# Designing an antibody Fv against an anti-sigma factor antagonist

The target is an anti-sigma factor antagonist from Acanthopleuribacteraceae: MTVKCDTLDNLTVIRVAGRLDSVTCSELEDKTLRTIGAGQHNLILDLSEVPFISSAGLRVILIATKKVHGQGKLVLCGLKAQVREIIEMAGFHNIIKVYDDLEGAKAVFG

The starting Fv, with heavy (HC) and light (LC) chains each numbered sequentially: VH: EVQLVQSGAEVKKPGSSVKVSCKASGYTFTDYPMHWVRQAPGQGLEWIGYIDPEDGETKYAQKFQGRVTLTSDKSTSTAYMELSSLRSEDTAVYYCARKEPLMFALDVWGQGTTVTVSS VL: DIQMTQSPSSLSASVGDRVTITCRASEHVLILLSWYQQKPGKVPKLLIYNADFLLEGVPSRFSGSGSGTDFTLTISSLQPEDVATYYCQHSLNQIFTFGQGTRLEIK

The predicted pose of the binder on its target:
């Protein structure tokens, strides 16, 4: 699993490749929390290279969403079918905006 | 202060209907789905369903499908539960409870409305 | 529909004991599991949400764990005011189902 962060003004794009499970999700959590701690509260989590997400991965997304709440927002993009199904079963799509791709997600932040 | 205040106790005959109200205050009513849960005497909690006051979406437990109707009134911040074709086993305390969206859980509960169904 | 089974159905323990209550879901519910406390004659009160998040204001002796199908509520040191019935609840697919409850008493 790899995690890359790109910050543009007041927007940070976090790109993830590989499985998000209990073994691998700590790197995403660390980078996400460090980004928020550095003052970035507008986040795109690009999951287009993520084939699977576990309960541990869902927990990381929830923590980040709660931490930016009231100061900015976190959105998702590029969900593969299996990951989209898990996100929808959990109901996360009702509290986190999901976009088809990175370009659509960036447009929301103006 | 967030509050849910329910209507008073009801005594009903079998075959009739009951409509319980739940008035919300202290928060933006349309941001939080409203759930209904009942508890028969000496029994556990039983989920009935929810309504999302923003768009009117409802979902019901299979057991209550066809007998329950959940509605809400945005202008008065009030949710309603109507249960029809009442039977003696519908005797219970009926709660409204709001769902906190990030918790996926019921964080604020009404005081409960006792509904007694007897001949 | 997903069934939630709590164990034990009731238990008695002494003040200061570590108490463990379990909840098993008939299908995988991710982390979408909450715990409620209902004291006699009172309305239910949320304790824990999303499996292991403690609601603000709930004493730190309460904790939750688990994911998928097996979940645990732990009271690290039982207090007299913890006499209550405890319920688990899942929210998968926006359907809420409660466990049957666990009645906790003090010896």
């Amino acid at each position: 699993m790899t995690v890359k962060c790109d910050t543009l003004d007041n927007l940070t794009v976090i790109r993830v490749a590989g499985r998000l499970d209990s073994v691998t999700c700590s790197e995403l959590e660390d980078k996400t929390l460090r980004t928020i701690g550095a003052g970035q509260h507008n986040l795109i989590l690009d999951l287009s290279e993520v084939p699977f997400i576990s309960s541990a991965g869902l927990r990381v997304i929830l923590i980040a969403t709660k931490k930016v709440h009231g100061q900015g927002k976190l959105v998702l993009c590029g969900l593969k079918a299996q990951v989209r199904e898990i996100i929808e079963m959990a109901g996360f799509h009702n509290i986190i905006k999901v976009y088809d791709d990175l370009e659509g997600a960036k447009a929301v932040f103006g | 202060e967030v509050q849910l205040v329910q209507s008073g106790a009801e005594v009903k005959k079998p075959g009739s209907s009951v409509k319980v109200s739940c008035k919300a205050s202290g928060y933006t009513f349309t941001d939080y789905p409203m759930h209904w849960v009942r508890q028969a005497p000496g029994q556990g909690l039983e989920w009935i369903g929810y309504i999302d006051p923003e768009d009117g979406e409802t979902k019901y437990a299979q057991k209550f499908q066809g007998r329950v109707t959940l509605t809400s009134d945005k202008s008065t911040s009030t949710a309603y539960m109507e249960l029809s074709s009442l039977r003696s086993e519908d005797t219970a305390v009926y709660y409204c409870a709001r769902k906190e969206p990030l918790m996926f859980a019921l964080d604020v509960w009404g005081q409960g409305t006792t509904v007694t169904v007897s001949s | 529909d997903i069934q939630m089974t709590q164990s034990p159905s009731s238990l008695s323990a002494s003040v200061g004991d570590r108490v463990t209550i379990t909840c098993r879901a008939s299908e995988h519910v991710l982390i979408l599991l909450s715990w409620y406390q209902q004291k006699p004659g009172k309305v239910p009160k949320l304790l824990i949400y999303n499996a292991d998040f403690l609601l603000e204001g709930v004493p730190s002796r309460f904790s939750g764990s688990g994911s998928g199908t097996d979940f645990t509520l732990t009271i690290s040191s039982l207090q007299p005011e913890d006499v209550a019935t405890y319920y688990c609840q899942h929210s998968l697919n926006q359907i809420f189902t409660f466990g049957q409850g666990t009645r906790l008493e003090i010896k």

All structures and outcomes here are computed predictions, and binding has not been measured.

## HC CDR3 and the neighbouring LC loops

The first variant combines HC L102F, HC F104T and LC I31G. In the parent, HC L102 contacts target K66 and I95, HC F104 meets target G91, F92 and I95, and LC I31 touches target S55 and R59. The variant is expected to be a much weaker binder and cannot be placed reliably. Lost hydrophobic surface may be responsible, but no mutation is isolated.

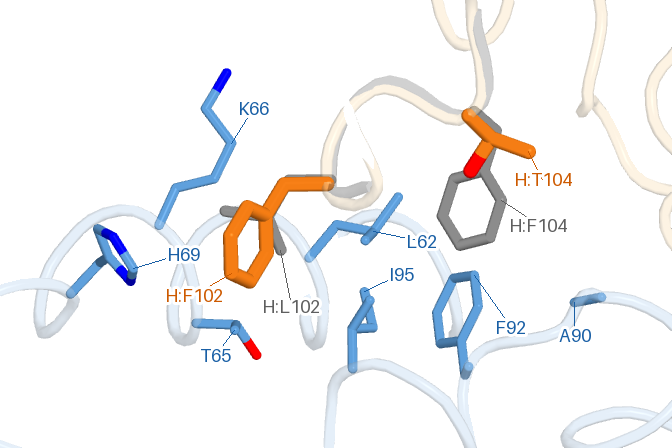
HC L102F and F104T overlaid on the parent's pose near target K66, F92 and I95, with old side chains gray, new ones orange and target residues blue. Here and below, any dashes link polar atoms that lie close in one sampled model; the text follows the consensus of the predictions, so the two can differ.

LC Q94T changes a CDR3 glutamine that hydrogen-bonds to target N94. A much weaker binder is expected. The complex becomes uncertain, perhaps because threonine lacks glutamine's reach.

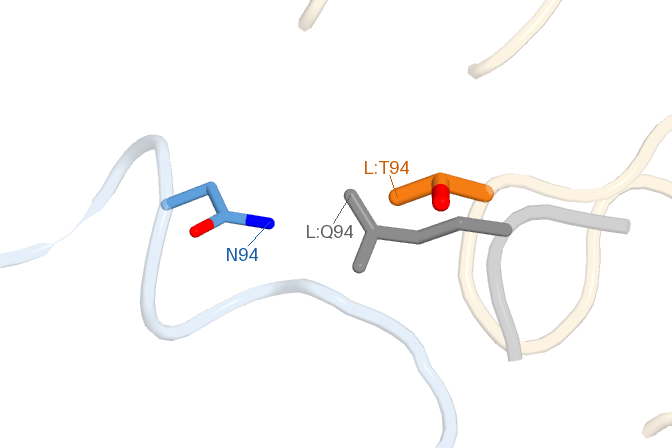
LC Q94T beside target N94.

In CDR1, LC L32F replaces a leucine resting against target A90. This variant is expected to bind much more weakly. No dependable complex emerges, and the ring may be too bulky here.

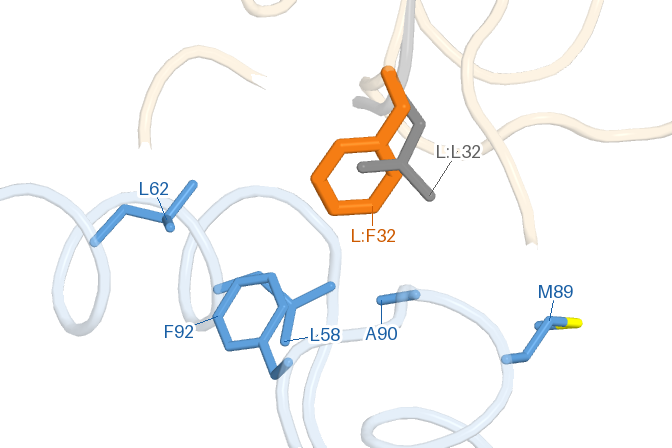
LC L32F near target M89, A90 and F92.

HC P101I alters a CDR3 proline that only grazes target I95. The prediction is a much weaker binder, with unclear placement. Because proline restricts the backbone, its value may lie in shaping the loop.

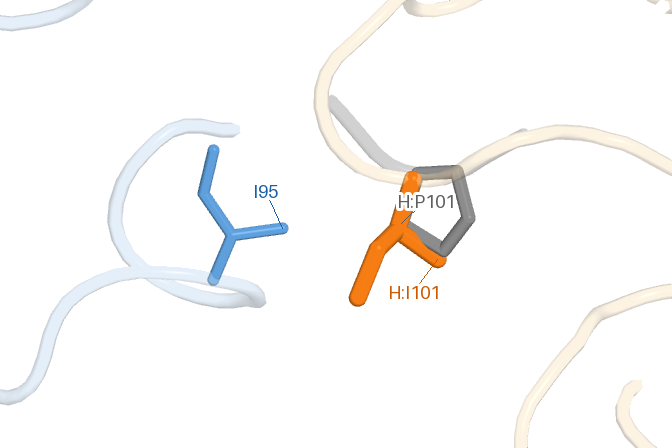
HC P101I beside target I95.

HC F104L exchanges the ring lying against target G91, F92 and I95 for a branched side chain. Expected binding is much weaker, and the new contacts cannot be trusted. Hydrophobicity alone seems unable to replace the broad aromatic face.

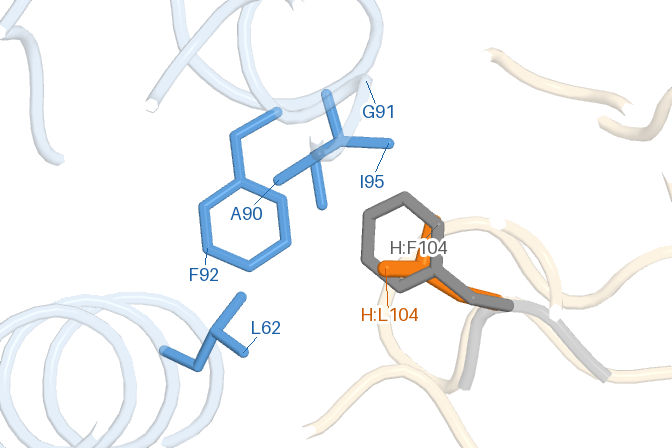
HC F104L near target G91, F92 and I95.

Next come HC P101V, HC L102R and LC N50Y, at residues that respectively skim target I95, contact target K66 and I95, and brush target L62. The combination is expected to be a much weaker binder, without a settled orientation. Losing proline or bringing a positive charge near target K66 could contribute.

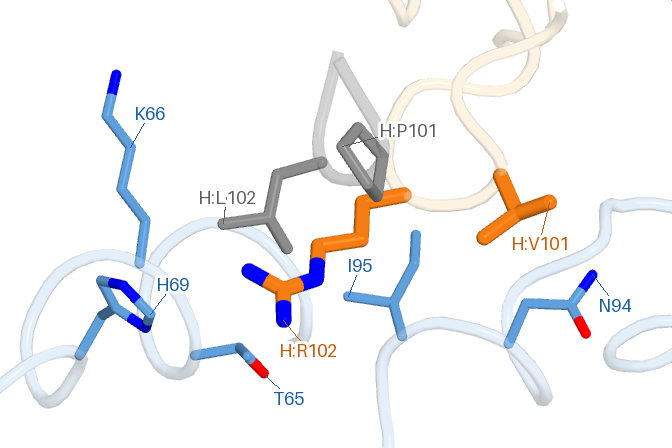
HC L102R and P101V near target K66 and I95.

HC P101L returns to the proline at the edge of target I95. A weaker binder is expected, though the drop is smaller than with isoleucine. Placement is again uncertain, consistent with proline supporting the loop. The starting design remains the parent.

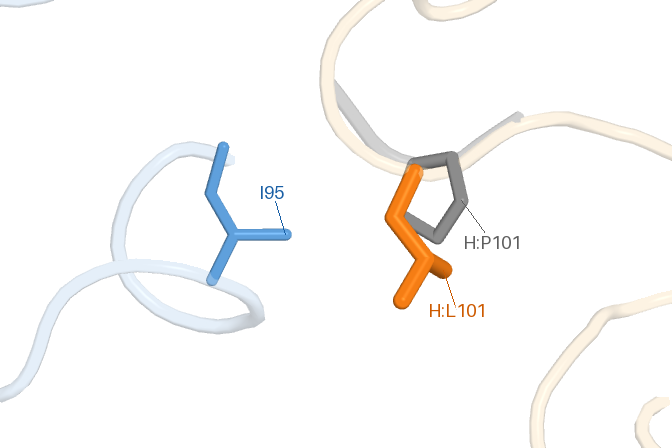
HC P101L beside target I95.

## LC CDR1 and the target helix around R59

LC I31F puts a ring where isoleucine touches target S55 and R59. This variant is expected to be a much stronger binder and becomes the parent. LC F31 lies against target L58, R59, L62 and F92, apparently filling a hydrophobic patch that isoleucine misses. LC L30 also gains contact with target S55, and LC N50 a backbone hydrogen bond to target R59, while LC Q94 loses its bond to target N94.

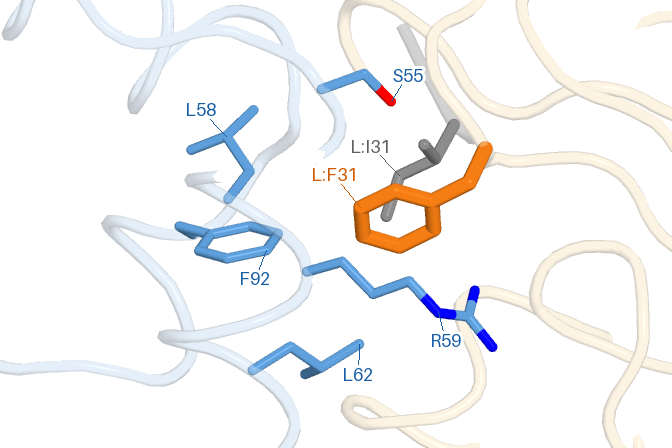
LC I31F among target S55, L58, R59, L62 and F92.

The next variant joins HC P101L, LC F31I and LC L55N. The proline grazes target I95, the ring covers the patch around target L58, and LC L55 has no lasting contact. Much weaker binding is expected. HC L101 meets target I95, but LC I31 reaches only target S55, and the contacts just gained by LC L30 and N50 disappear. Removing the ring probably contributes, as may replacing the proline.

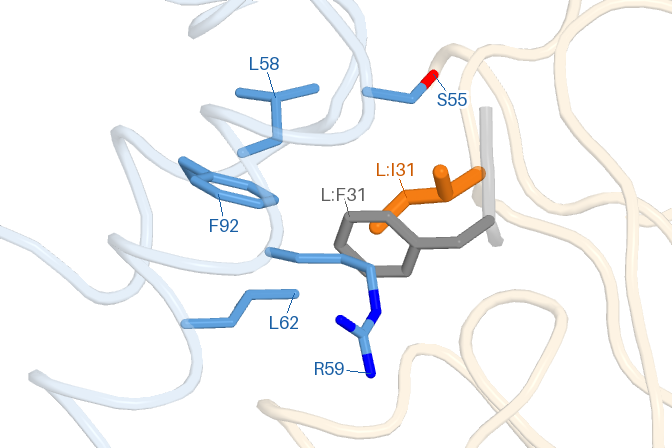
LC F31I near target S55, L58, L62 and F92.

LC L32V shortens the leucine against target A90. The result is expected to be a weaker binder. Valine keeps that contact, but LC L30 loses target S55. With phenylalanine also disfavored, leucine seems the best-fitting size of those tried.

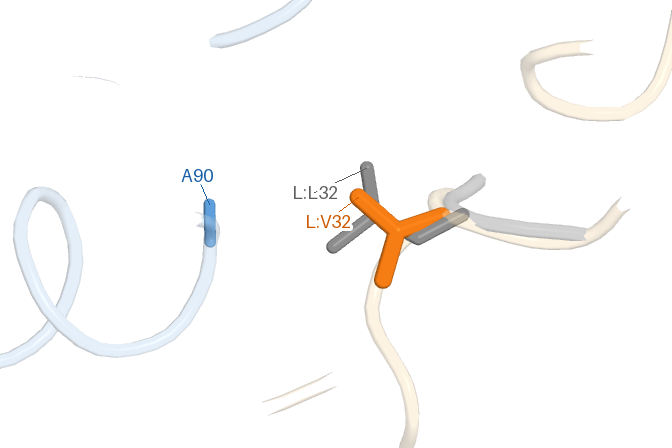
LC L32V beside target A90.

## The surface around target K66 and N94

HC L102S puts a small polar residue where leucine contacts target K66 and I95. Expected binding is about the same, and the parent is kept. Serine only brushes target L62, K66 and I95, while LC S67 gains a hydrogen bond to target S55. Either that bond compensates or the leucine adds little.

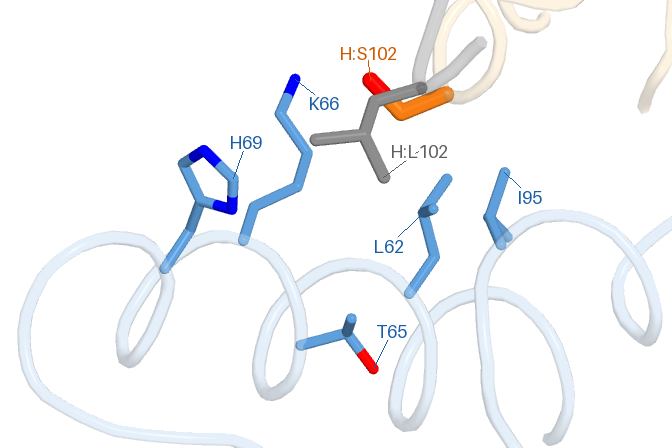
HC L102S near target L62, K66 and I95.

HC D52K reverses the charge of a CDR2 residue with no consistent target contact. A stronger binder is expected, and the mutation is carried forward. Lysine makes glancing contact with target N94. Its length or charge may help, though so light a touch does not fully explain the gain.

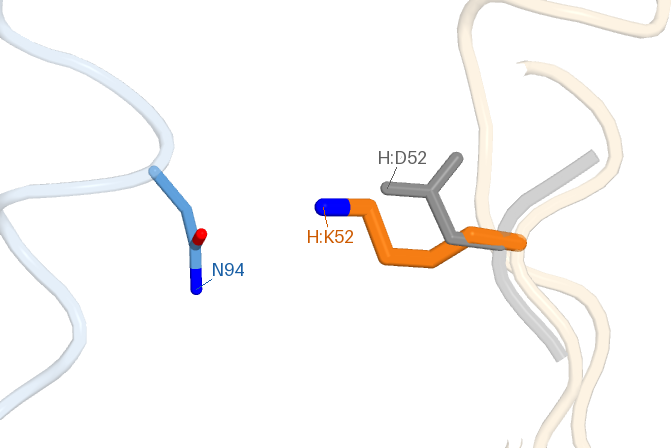
HC D52K beside target N94.

LC Y49W replaces a framework tyrosine that hydrogen-bonds to target K66. This is expected to give a much weaker binder. Tryptophan leans on that lysine without the bond, and HC F104 gains contact with target L62. The larger ring, lacking a hydroxyl, may suit this polar spot poorly.

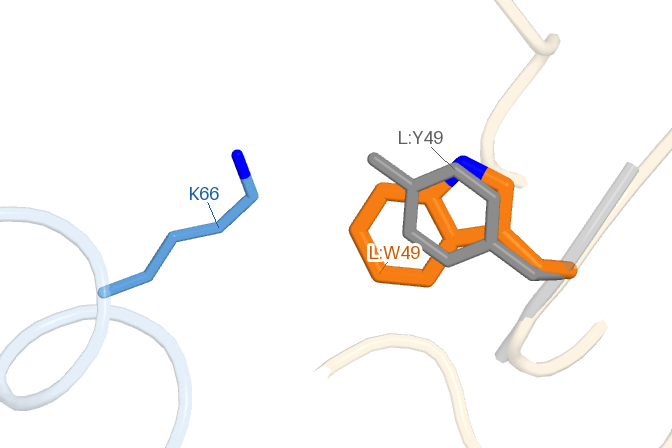
LC Y49W beside target K66.

HC L102Y, LC Y49D and LC N93S arrive together. In the parent, HC L102 contacts target K66, H69 and I95, LC Y49 bonds to target K66, and LC N93 rests on target M89, sharing a backbone hydrogen bond. The variant is expected to bind much more weakly. HC Y102 adds target T65 and a hydrogen bond to target H69, but LC D49 loses contact and LC S93 keeps only the backbone bond. HC F104 trades target G91 for L62, and LC F31 loses a backbone bond to target S55. The losses apparently outweigh the gains.

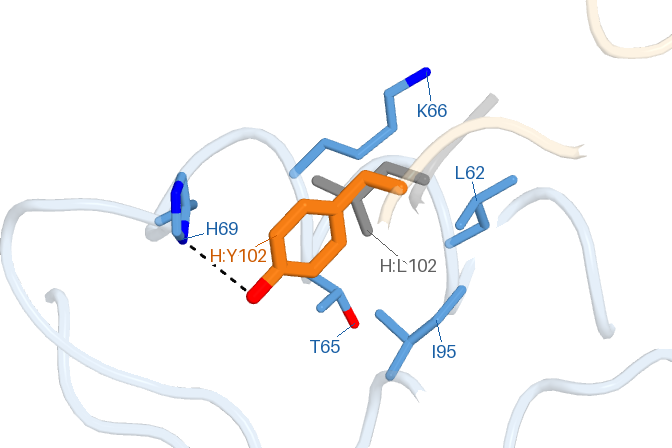
HC L102Y near target T65, K66, H69 and I95.

Another variant combines HC Y32H, HC L102F and LC F53G. HC Y32 in CDR1 has no stable contact, HC L102 touches target K66, H69 and I95, and LC F53 in CDR2 meets target R59 and I63. It is expected to be a stronger binder, so all three mutations enter the parent. HC F102 adds target T65 and HC F104 adds target L62, while HC H32 and LC G53 do not engage the target. LC L30 loses target S55, and the hydrogen bonds from LC F31 to target S55 and LC Y49 to target K66 disappear. Broader packing by HC CDR3 may explain the gain, but the mutations' effects cannot be separated.

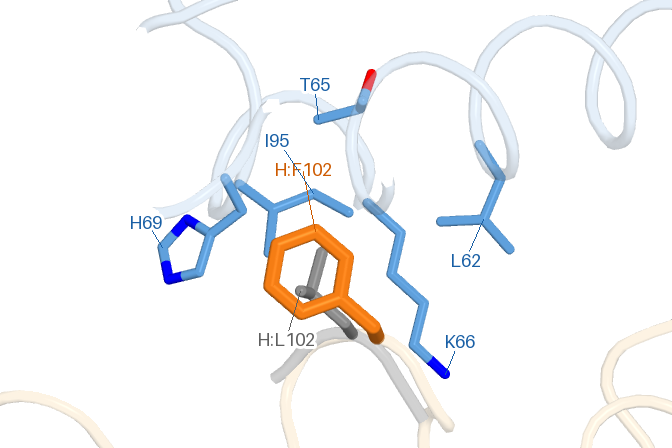
HC L102F near target T65, K66, H69 and I95.

## The hydrophobic surface around target M89 and F92

HC F104S, LC Y49E and LC L92E alter the ring against target L62, G91, F92 and I95, the tyrosine now grazing target K66, and a CDR3 leucine on target M89. A much weaker binder is expected, with no reliable placement. Serine and glutamate are probably poor partners for this largely nonpolar surface.

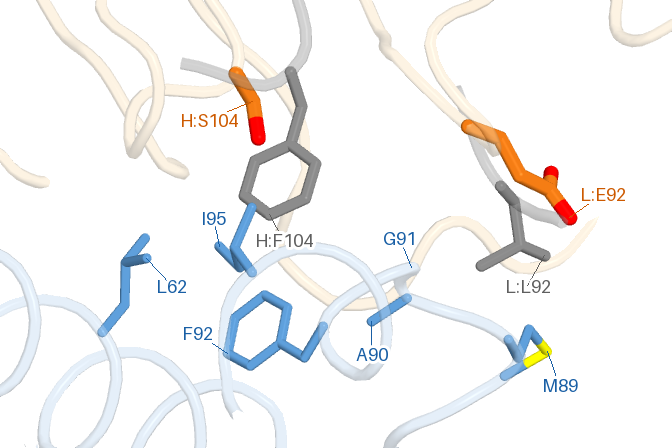
HC F104S and LC L92E near target L62, M89, F92 and I95.

LC F31G removes the side chain contacting target S55, L58, R59, L62 and F92. Binding is expected to be weaker. Glycine merely skims target S55, which supports the idea that the ring helps by covering this patch.

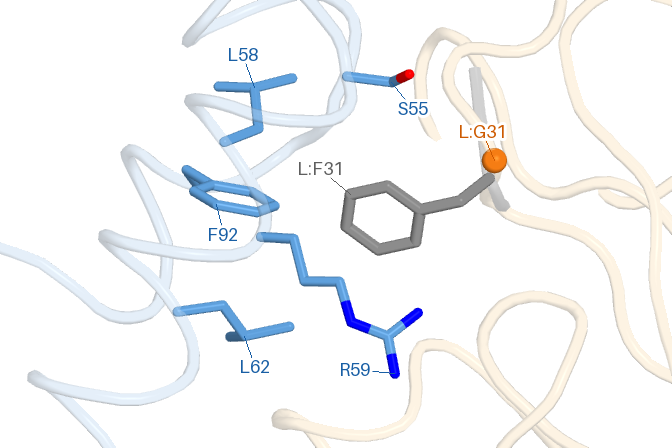
LC F31G near target S55, L58, R59, L62 and F92.

HC F102L, LC F31I and LC L92F change the ring against target T65, K66, H69 and I95, the ring on the target L58 patch, and the leucine on target M89. This variant is expected to be a much weaker binder. HC L102 loses target K66, LC I31 retains only target S55 and R59, and LC F92 still meets target M89. Hydrogen bonds from HC K52, LC N50 and LC Q94 to target N94, R59 and E88, respectively, also vanish. Reduced aromatic coverage is a plausible cause, though no single mutation can be blamed.

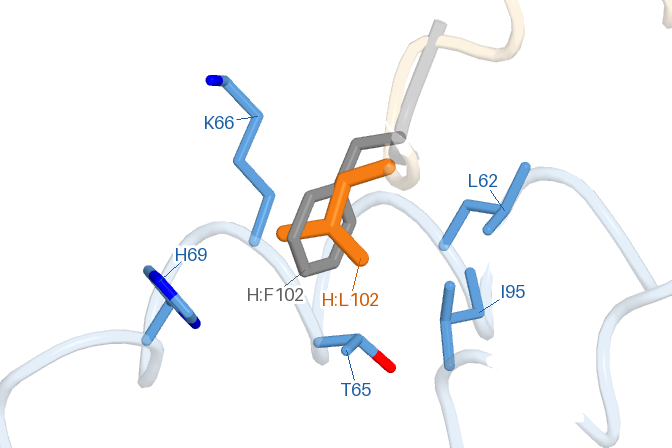
HC F102L near target T65, K66, H69 and I95.

## The whole interface

The best design carries HC Y32H, D52K and L102F with LC I31F and F53G, and is expected to be a much stronger binder than the starting Fv.

Its sequence: VH: EVQLVQSGAEVKKPGSSVKVSCKASGYTFTDHPMHWVRQAPGQGLEWIGYIKPEDGETKYAQKFQGRVTLTSDKSTSTAYMELSSLRSEDTAVYYCARKEPFMFALDVWGQGTTVTVSS VL: DIQMTQSPSSLSASVGDRVTITCRASEHVLFLLSWYQQKPGKVPKLLIYNADGLLEGVPSRFSGSGSGTDFTLTISSLQPEDVATYYCQHSLNQIFTFGQGTRLEIK

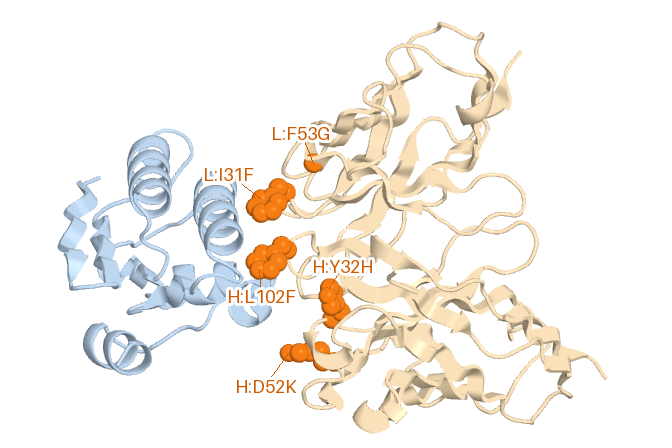
The final complex, with the target pale blue, the binder pale orange and mutated side chains as orange spheres.

The predictions favor aromatic coverage of the hydrophobic surface formed by target L58, L62, F92 and I95. Phenylalanines at LC 31 and HC 104 have the clearest support. Phenylalanine at HC 102 extends the coverage, but its benefit appears only alongside other mutations.

Around these rings, the favored design has leucines at LC 32 and 92 against target A90 and M89. Polar contacts complete the interface: HC K52 hydrogen-bonds to target N94, LC D52 forms a salt bridge with target R59, and LC N93 and Q94 bond to the target backbone around E88 and M89.

The predictions argue against shrinking LC F31 or HC F104, resizing LC L32, shortening LC Q94, or replacing HC P101 or LC Y49, even though those last two touch the target only lightly.